# A nanobody interface with a PadR-family regulator

The target is the transcription regulator PadR N-terminal domain-containing protein from Halarchaeum: MTEPTDAGRGARTTLDESASDKLAHLTAFQRDLLHALDRCGPSKGLTVKRAVGEYYGEEVNHGRLYPNLDALADAGLIAKREVDGRTNEYELTERGRRALRARREWTASGGASA

The starting binder is a nanobody (VHH): QVQLQESGGGLVQAGGSLRLSCAASGGISSISYMAWFRQAPGKAREFAAGISTADGVTDYEDSVKGRFTISRDNAKNTMYLQMNSLKPEDTAVYYCAALVLLSGSGFDDYPYKTYWGKGTQVTVSS

In silico complex, binder last:
Amino acid sequence: MTEPTDAGRGARTTLDESASDKLAHLTAFQRDLLHALDRCGPSKGLTVKRAVGEYYGEEVNHGRLYPNLDALADAGLIAKREVDGRTNEYELTERGRRALRARREWTASGGASA
Amino acid sequence: QVQLQESGGGLVQAGGSLRLSCAASGGISSISYMAWFRQAPGKAREFAAGISTADGVTDYEDSVKGRFTISRDNAKNTMYLQMNSLKPEDTAVYYCAALVLLSGSGFDDYPYKTYWGKGTQVTVSS
């Protein structure tokens, strides 16, 4: 008697959870936005825009920035909230912080698991 | 108030071309930026290309730069995405987006509203 549930689902489940935790399915720009928020803490979009623009050495278009922040919020990696009914503030979620911590450890260890 | 209607999706062989259209209606004078986003299965919705309605400045995600061209026909209030040299990884639902700045000219200090189309499927077979 086999355990068909384990054999039939492992790869798909692993992919979805790995991508969320490892950031592997994000674009480079989306990962850089996460790092900018990690560095800046809770921030308005302009603060994030300036931080990433400084890193790239070029102005970041607002039309690229804001929908990408929304995409990261939809993925559960950042939170977006309206402040005083007038502007938006962005910050990493606990999932986002955990994912960045894991990536930092991966890059520092040369990819070896401890 | 803004309504977006996409067209032009379909099935195409790798190396082929498609042209997507997005017609905007409603409060179109308040649209400050229009863009195409795409979402492949199991991935986040990602920016592909965008165009400013004020000055026509374009921006492209690196993976499509040189292959995709965004343009806008102001008279028809229609945005286009010409997709050339298509690859299987371009397979996705493509969404039109319009960004409306609700007051002033500063996105950071004012709320914006993003209007989305319903999406059109693009499938690139190898």

Numbering is sequential along each chain and follows no antibody scheme. The site centres on a helical stretch of the target, H62 to D70. In the starting model, binder Y33 in CDR1 rests on target N61 and G63. The binder's framework places F47 against target R64, F37 against P67, K43 against H25 and E46 against T27. From CDR3, L99 meets target P67, Y112 engages Y66 and D70, D108 touches L46, and P111 lies on the strand residue R86.

Every structure and effect here is computed, with outcomes taken from a score of the predicted interface, and none is confirmed by experiment. Each mutant is made from, and compared with, the best design so far, called the parent sequence.

## CDR3 against the target's strand and helix

The first mutant carries Y33L, D59N, D108T and Y110D, and it ranks lower. The edits replace the binder side chains that sit against target N61, G63 and L46, along with D59 and Y110, which make only light contact. The mutant cannot be placed on the target with confidence, so its contacts offer no explanation and no single edit can be blamed.

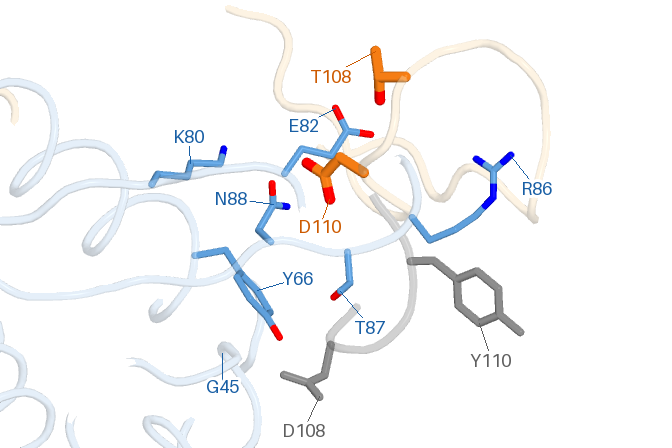
Y110D and D108T, laid onto the parent's pose near target Y66, R86 and T87, with old side chains gray, new ones orange and target residues blue. Throughout, dashed lines are the polar contacts of just the one model drawn; the text counts only contacts that most of the models share.

With V57R, Y110D and P111N, predicted binding is far stronger. Binder Y110 only grazes target R86 and T87, whereas D110 hydrogen-bonds to the backbone of G45, L46 and N88 and nestles against L46, Y66 and T87. Binder N111 keeps proline's contact with target R86, pairs backbone to backbone with it, and hydrogen-bonds to N88 and the G85 backbone. Proline lacks a backbone NH, so replacing it plausibly helps the loop pair with the strand. Binder position 57 has no lasting contact before or after. The gain cannot be divided among the edits, and all three enter the parent sequence.

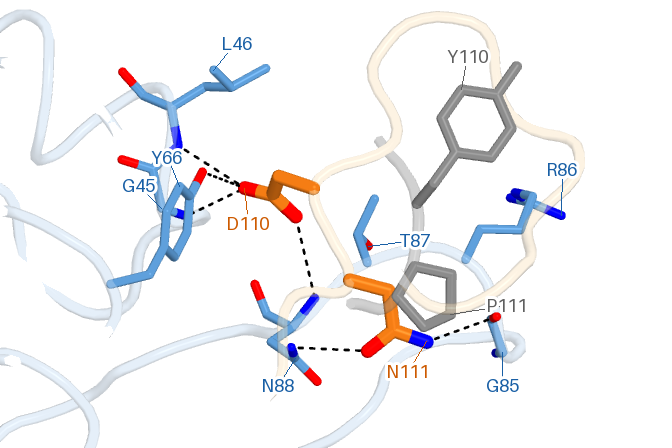
Y110D and P111N among target G45, L46, Y66 and G85 to N88.

D110M is predicted to weaken binding greatly. Methionine cannot reproduce the carboxylate's hydrogen bonds to the target backbone, and it merely brushes target Y66. Binder N111 and Y112 also lose their bonds to target G85 and K80, suggesting that a long nonpolar side chain here unseats its neighbours.

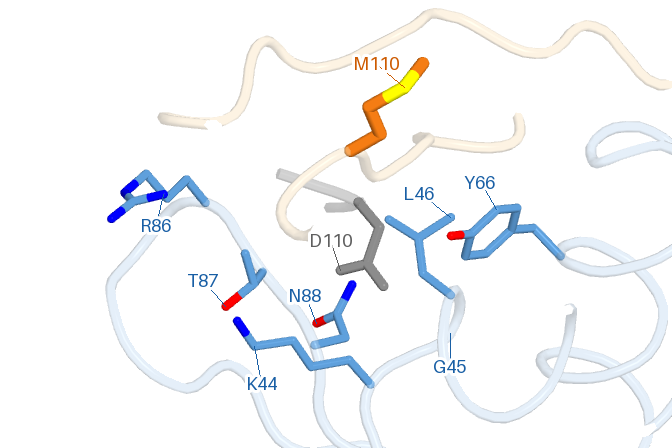
D110M beside target G45, L46, Y66 and N88.

L99N ranks far lower. Binder L99 lies against target H62, Y66 and P67, a patch of rings suited to a hydrophobic side chain. Asparagine is similar in size but polar, and only skims H62, G63 and P67. Although binder D109 gains contact with target L46, D110 and N111 lose bonds along target G85 to N88, so leucine probably helps position the whole loop.

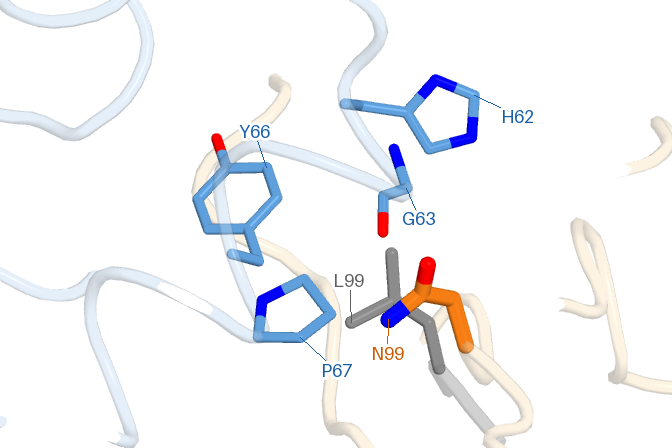
L99N facing target H62, G63, Y66 and P67.

T114N is far inferior by the score. Binder T114 rests on target P67 and D70 and hydrogen-bonds to D70 through both backbone and side chain. Asparagine retains hydrogen bonding to D70 but loses the packing and the backbone bond. The binder shifts, and its D110 parts from target L46. Threonine's compact, branched shape seems to supply something that polarity alone does not.

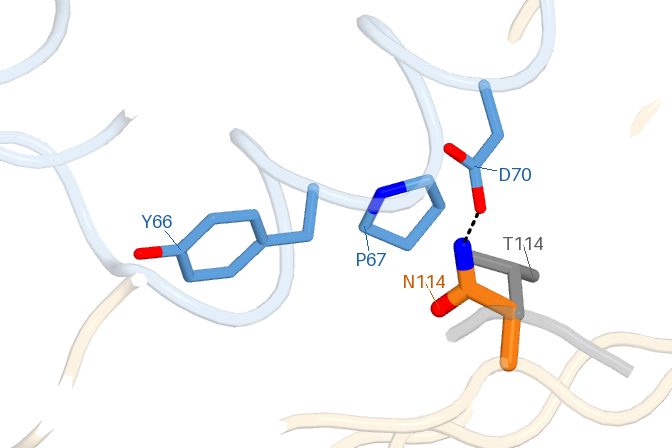
T114N next to target Y66, P67 and D70.

## The rim and centre of the CDR surface

S32E leaves predicted binding about the same. Serine and glutamate at this CDR1 position both make only glancing contact with target H62, so the new charge apparently has little to act on. The parent sequence keeps serine.

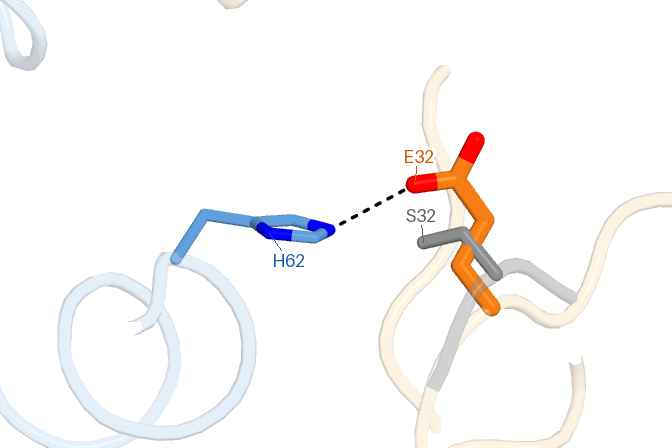
S32E near target H62.

Together, L99M, S105R and Y112K rank far lower. In the parent, binder L99 and Y112 both cover target H62 and Y66, and Y112 also makes backbone hydrogen bonds with K80 and N88. Binder S105 scarcely reaches target R86. Trading an aromatic ring for a flexible, charged lysine is a plausible cost, but the mutant has no reliable pose in which to check this.

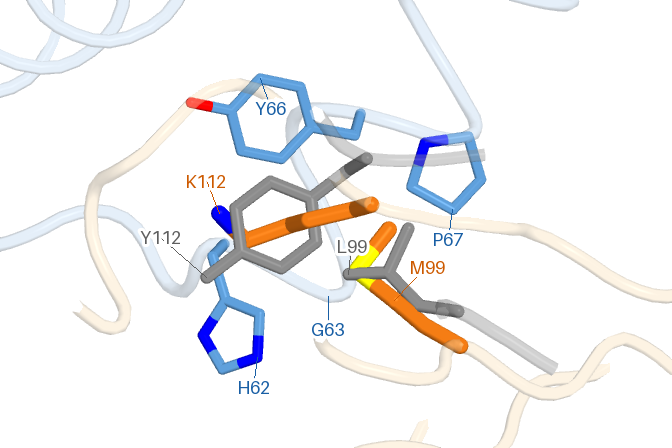
L99M and Y112K with target H62, G63, Y66 and P67.

For Y33R, G104D, N111Q and Y112F, predicted binding is much weaker, and the binder's placement is again uncertain. Glutamine lengthens the binder side chain that bonds to target G85 and N88, phenylalanine removes a hydroxyl, and arginine puts a charge where tyrosine meets target N61 and G63. Binder G104 has no steady contact to lose, though glycine can affect loop shape. Any of these changes could contribute.

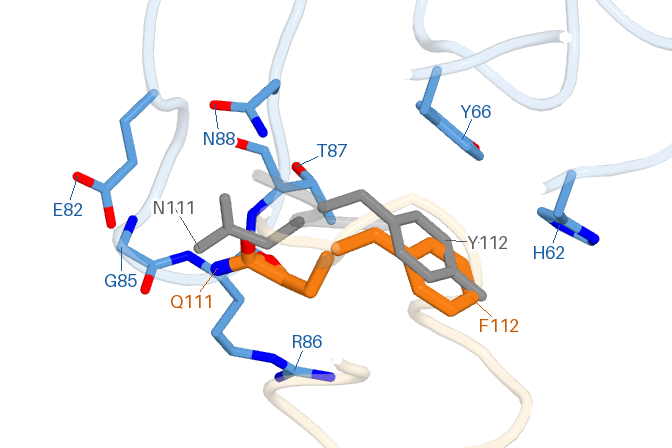
N111Q and Y112F with target H62, Y66, R86 and N88.

D110W is predicted to weaken binding sharply. Tryptophan, like methionine, gives up aspartate's bonds to the target backbone and hardly touches target Y66. Binder Y112 and T114 lose backbone hydrogen bonds too. The two single edits at 110 suggest that this spot accommodates bulky, largely nonpolar side chains poorly.

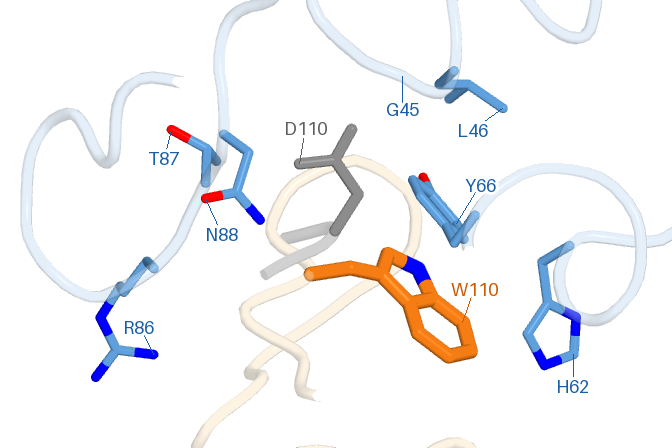
D110W amid target G45, L46, Y66 and T87.

S105A makes no appreciable difference to the score. Binder S105 only brushes target R86, and alanine has no steady contact, so the hydroxyl appears dispensable. The edit is not carried forward.

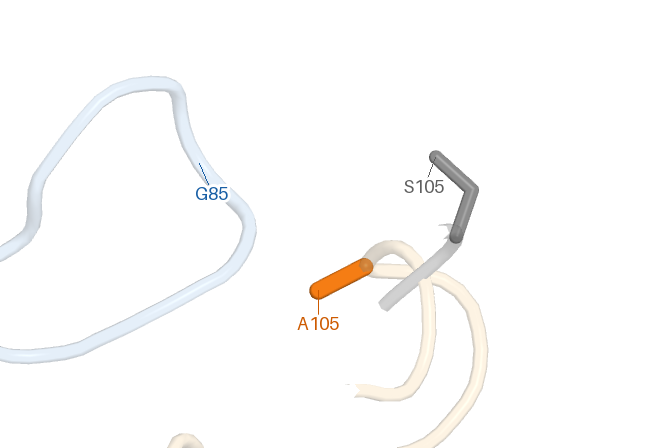
S105A near target G85, with the old binder laid onto the new pose.

A mutant with S32T, D59H and N111I ranks lower. Binder I111 still lies against target R86 and T87, but asparagine's hydrogen bonds are gone, and neighbouring D110 loses its hold on target G45 and L46. Binder H59 drops aspartate's bond to target N61, while position 32 stays marginal. A new salt bridge from binder D109 to target K44 apparently does not make up for these losses.

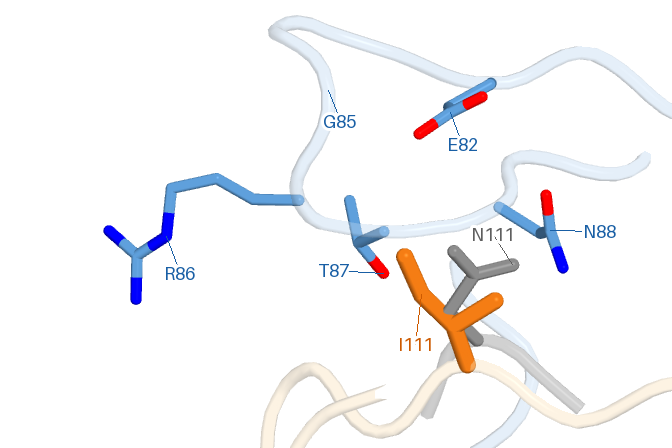
N111I alongside target E82 and G85 to N88.

## Around target N61 and H62

D59R, G104Q and K113A give weaker predicted binding. Binder D59 hydrogen-bonds to target N61, whereas arginine brings a positive charge close to target R64, making repulsion a likely contributor. Binder positions 104 and 113 have little or no contact in either form. CDR3 also rearranges, with D109 gaining target K44 and L46 as D110 releases G45 and L46.

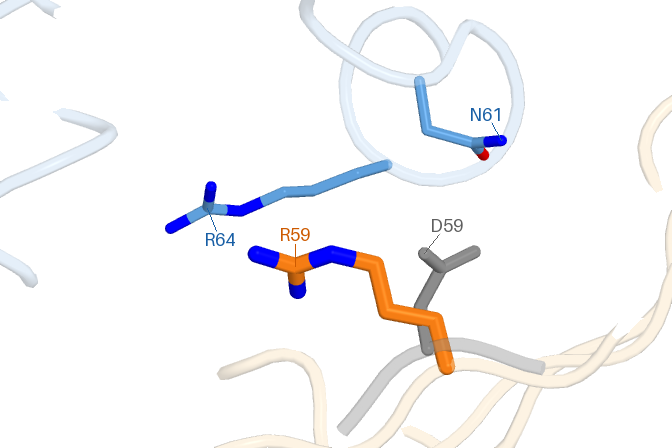
D59R near target N61 and R64.

Y33D is predicted to strengthen binding. Tyrosine lies on target N61 and G63, while the shorter aspartate sits against H62. Binder A35 and F47 now reach target G63, and binder R57 meets target E59, although contacts with target Q30, L46 and N68 are lost. Removing the ring may let this face of the nanobody settle closer to the helix. D33 joins the parent sequence.

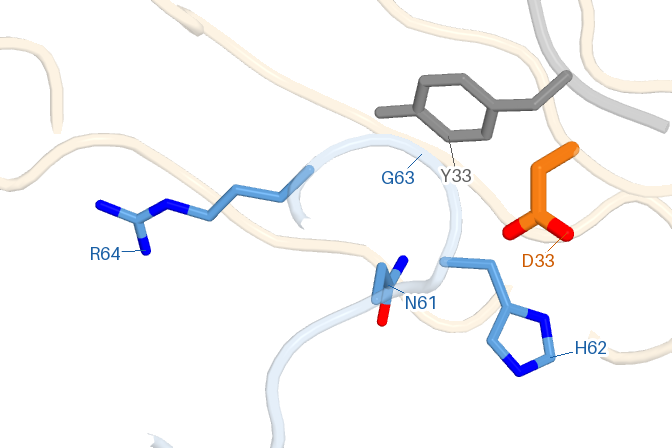
Y33D opposite target N61, H62, G63 and R64.

The combination I51T, S52R, R57Y and D109E ranks about level with the parent sequence, which is retained. The salt bridge to target E59 passes from binder position 57 to R52, which also comes near the like charge of target K49. Binder Y57 lies on target E59 and N61 and keeps the backbone bond to N61. Binder E109 preserves the salt bridge to target R86, and position 51 remains peripheral. Gains and costs may simply cancel.

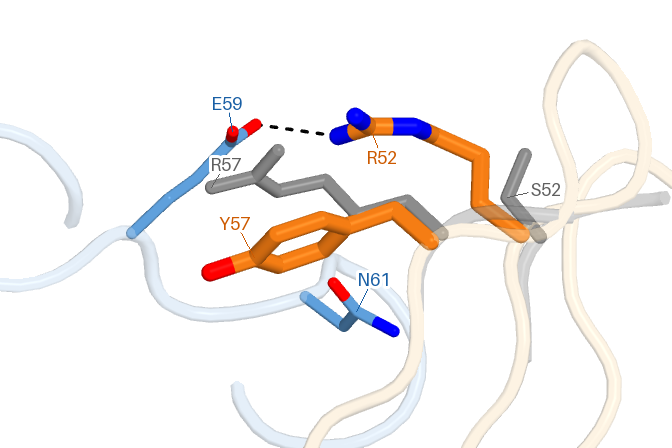
R57Y and S52R by target E59 and N61.

Predicted binding is essentially unchanged by L99I, S103E, F107Y and D109E, and none is kept. Binder I99 loses target Y66 but still covers H62, G63 and P67, consistent with a preference for hydrophobic side chains here. Binder E103 gives up serine's contact with target R86, E109 maintains the salt bridge to it, and Y107 just grazes target L46.

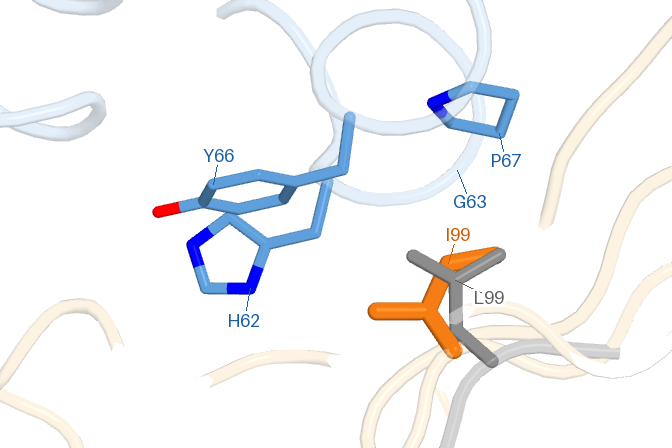
L99I against target H62, G63, Y66 and P67.

D33S, D59F and S103N also score about the same, leaving the parent sequence as it is. Binder S33 touches target H62 as aspartate does, which hints that small size matters more than charge at 33. Binder F59 exchanges a salt bridge with target R64 and a hydrogen bond to N61 for packing across E59 and N61. Binder N103 bonds to the backbone of target G85 instead of R86.

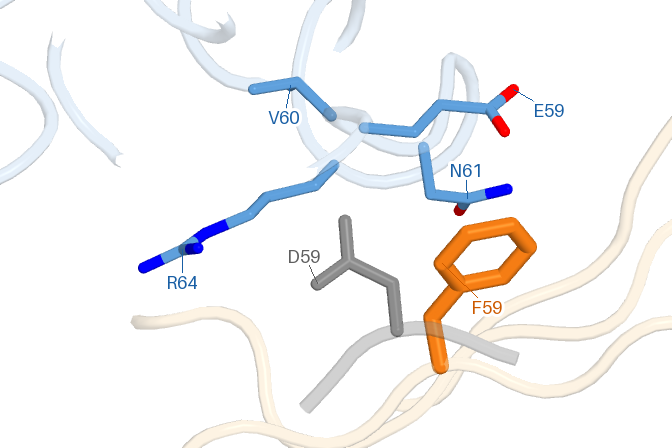
D59F beside target E59, V60, N61 and R64.

## Between target L46 and N88

The mutant bearing D33N, S52R, L99E and D110N is far inferior by the score. Glutamate puts a charge where binder L99 covers target H62, G63, Y66 and P67, and asparagine neutralises the carboxylate that bonds to the backbone of target G45 and N88. The earlier L99N result makes L99E a reasonable suspect, but with several edits and no trustworthy pose, the cause remains open.

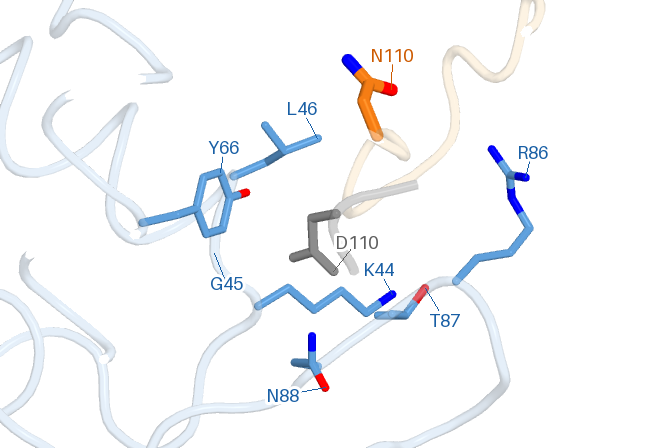
D110N with target G45, L46, Y66 and N88.

With R57S, T58L, D110G and N111R, the design ranks higher. Binder R111 keeps the backbone pairing with target R86, stretches along R86, T87 and N88, and forms a salt bridge with E82. Binder G110 gives up aspartate's hydrogen bonds and touches the target only lightly, but in this model binder D109 bonds to the backbone of target G45 and L46. Aspartate at 110 is therefore not indispensable, and glycine may allow an adjustment that methionine and tryptophan do not.

In the same mutant, binder S57 loses the salt bridge to target E59 but retains the backbone bond to N61, L58 stays marginal, and D33 gains a bond to the target G63 backbone. No edit is tested alone, so the credit belongs to the set, and all four are carried forward.

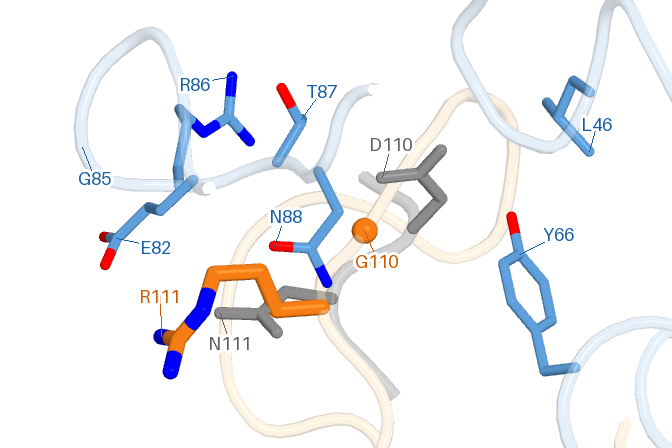
N111R and D110G with target Y66, E82, R86, T87 and N88.

## The interface as a whole

This last mutant is the best design overall and ranks far above the start, with a confidently predicted interface. It differs from the start by Y33D, V57S, T58L, Y110G and P111R: QVQLQESGGGLVQAGGSLRLSCAASGGISSISDMAWFRQAPGKAREFAAGISTADGSLDYEDSVKGRFTISRDNAKNTMYLQMNSLKPEDTAVYYCAALVLLSGSGFDDGRYKTYWGKGTQVTVSS

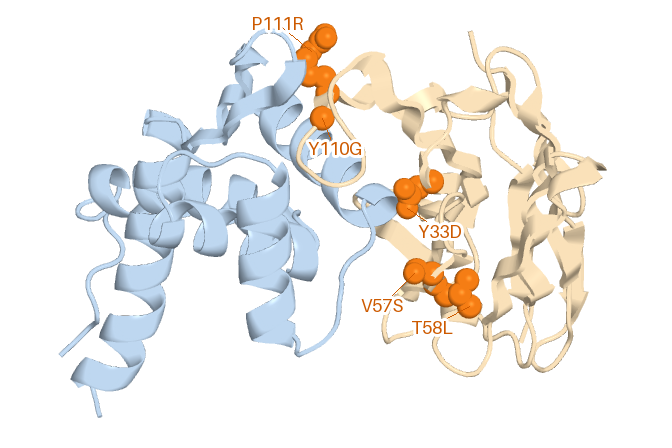
The whole final complex, with the target pale blue, the binder pale orange and the side chains that differ from the start as orange spheres.

On the target's H62, Y66 and P67 patch, the predictions favor hydrophobic and aromatic cover: leucine or perhaps isoleucine at binder 99, tyrosine at 112 and threonine at 114, supported by framework F37 and W116. Nearby, they favor a small polar residue at binder 33. Binder D59 and E61 complement target R64, although phenylalanine at 59 is tolerated in one combination.

Along the target strand, the predictions favor a residue at binder 111 that pairs with the R86 backbone and adds polar side-chain contacts, as arginine does with target E82 when glycine precedes it. They also favor an aspartate within reach of the target G45 and L46 backbone, supplied from either binder 110 or 109.

The changes to avoid are bulky side chains at binder 110, polar ones at 99, asparagine at 114 and, less certainly, a positive charge at 59. The edits tried alone at rim positions 32 and 105 do little to predicted binding.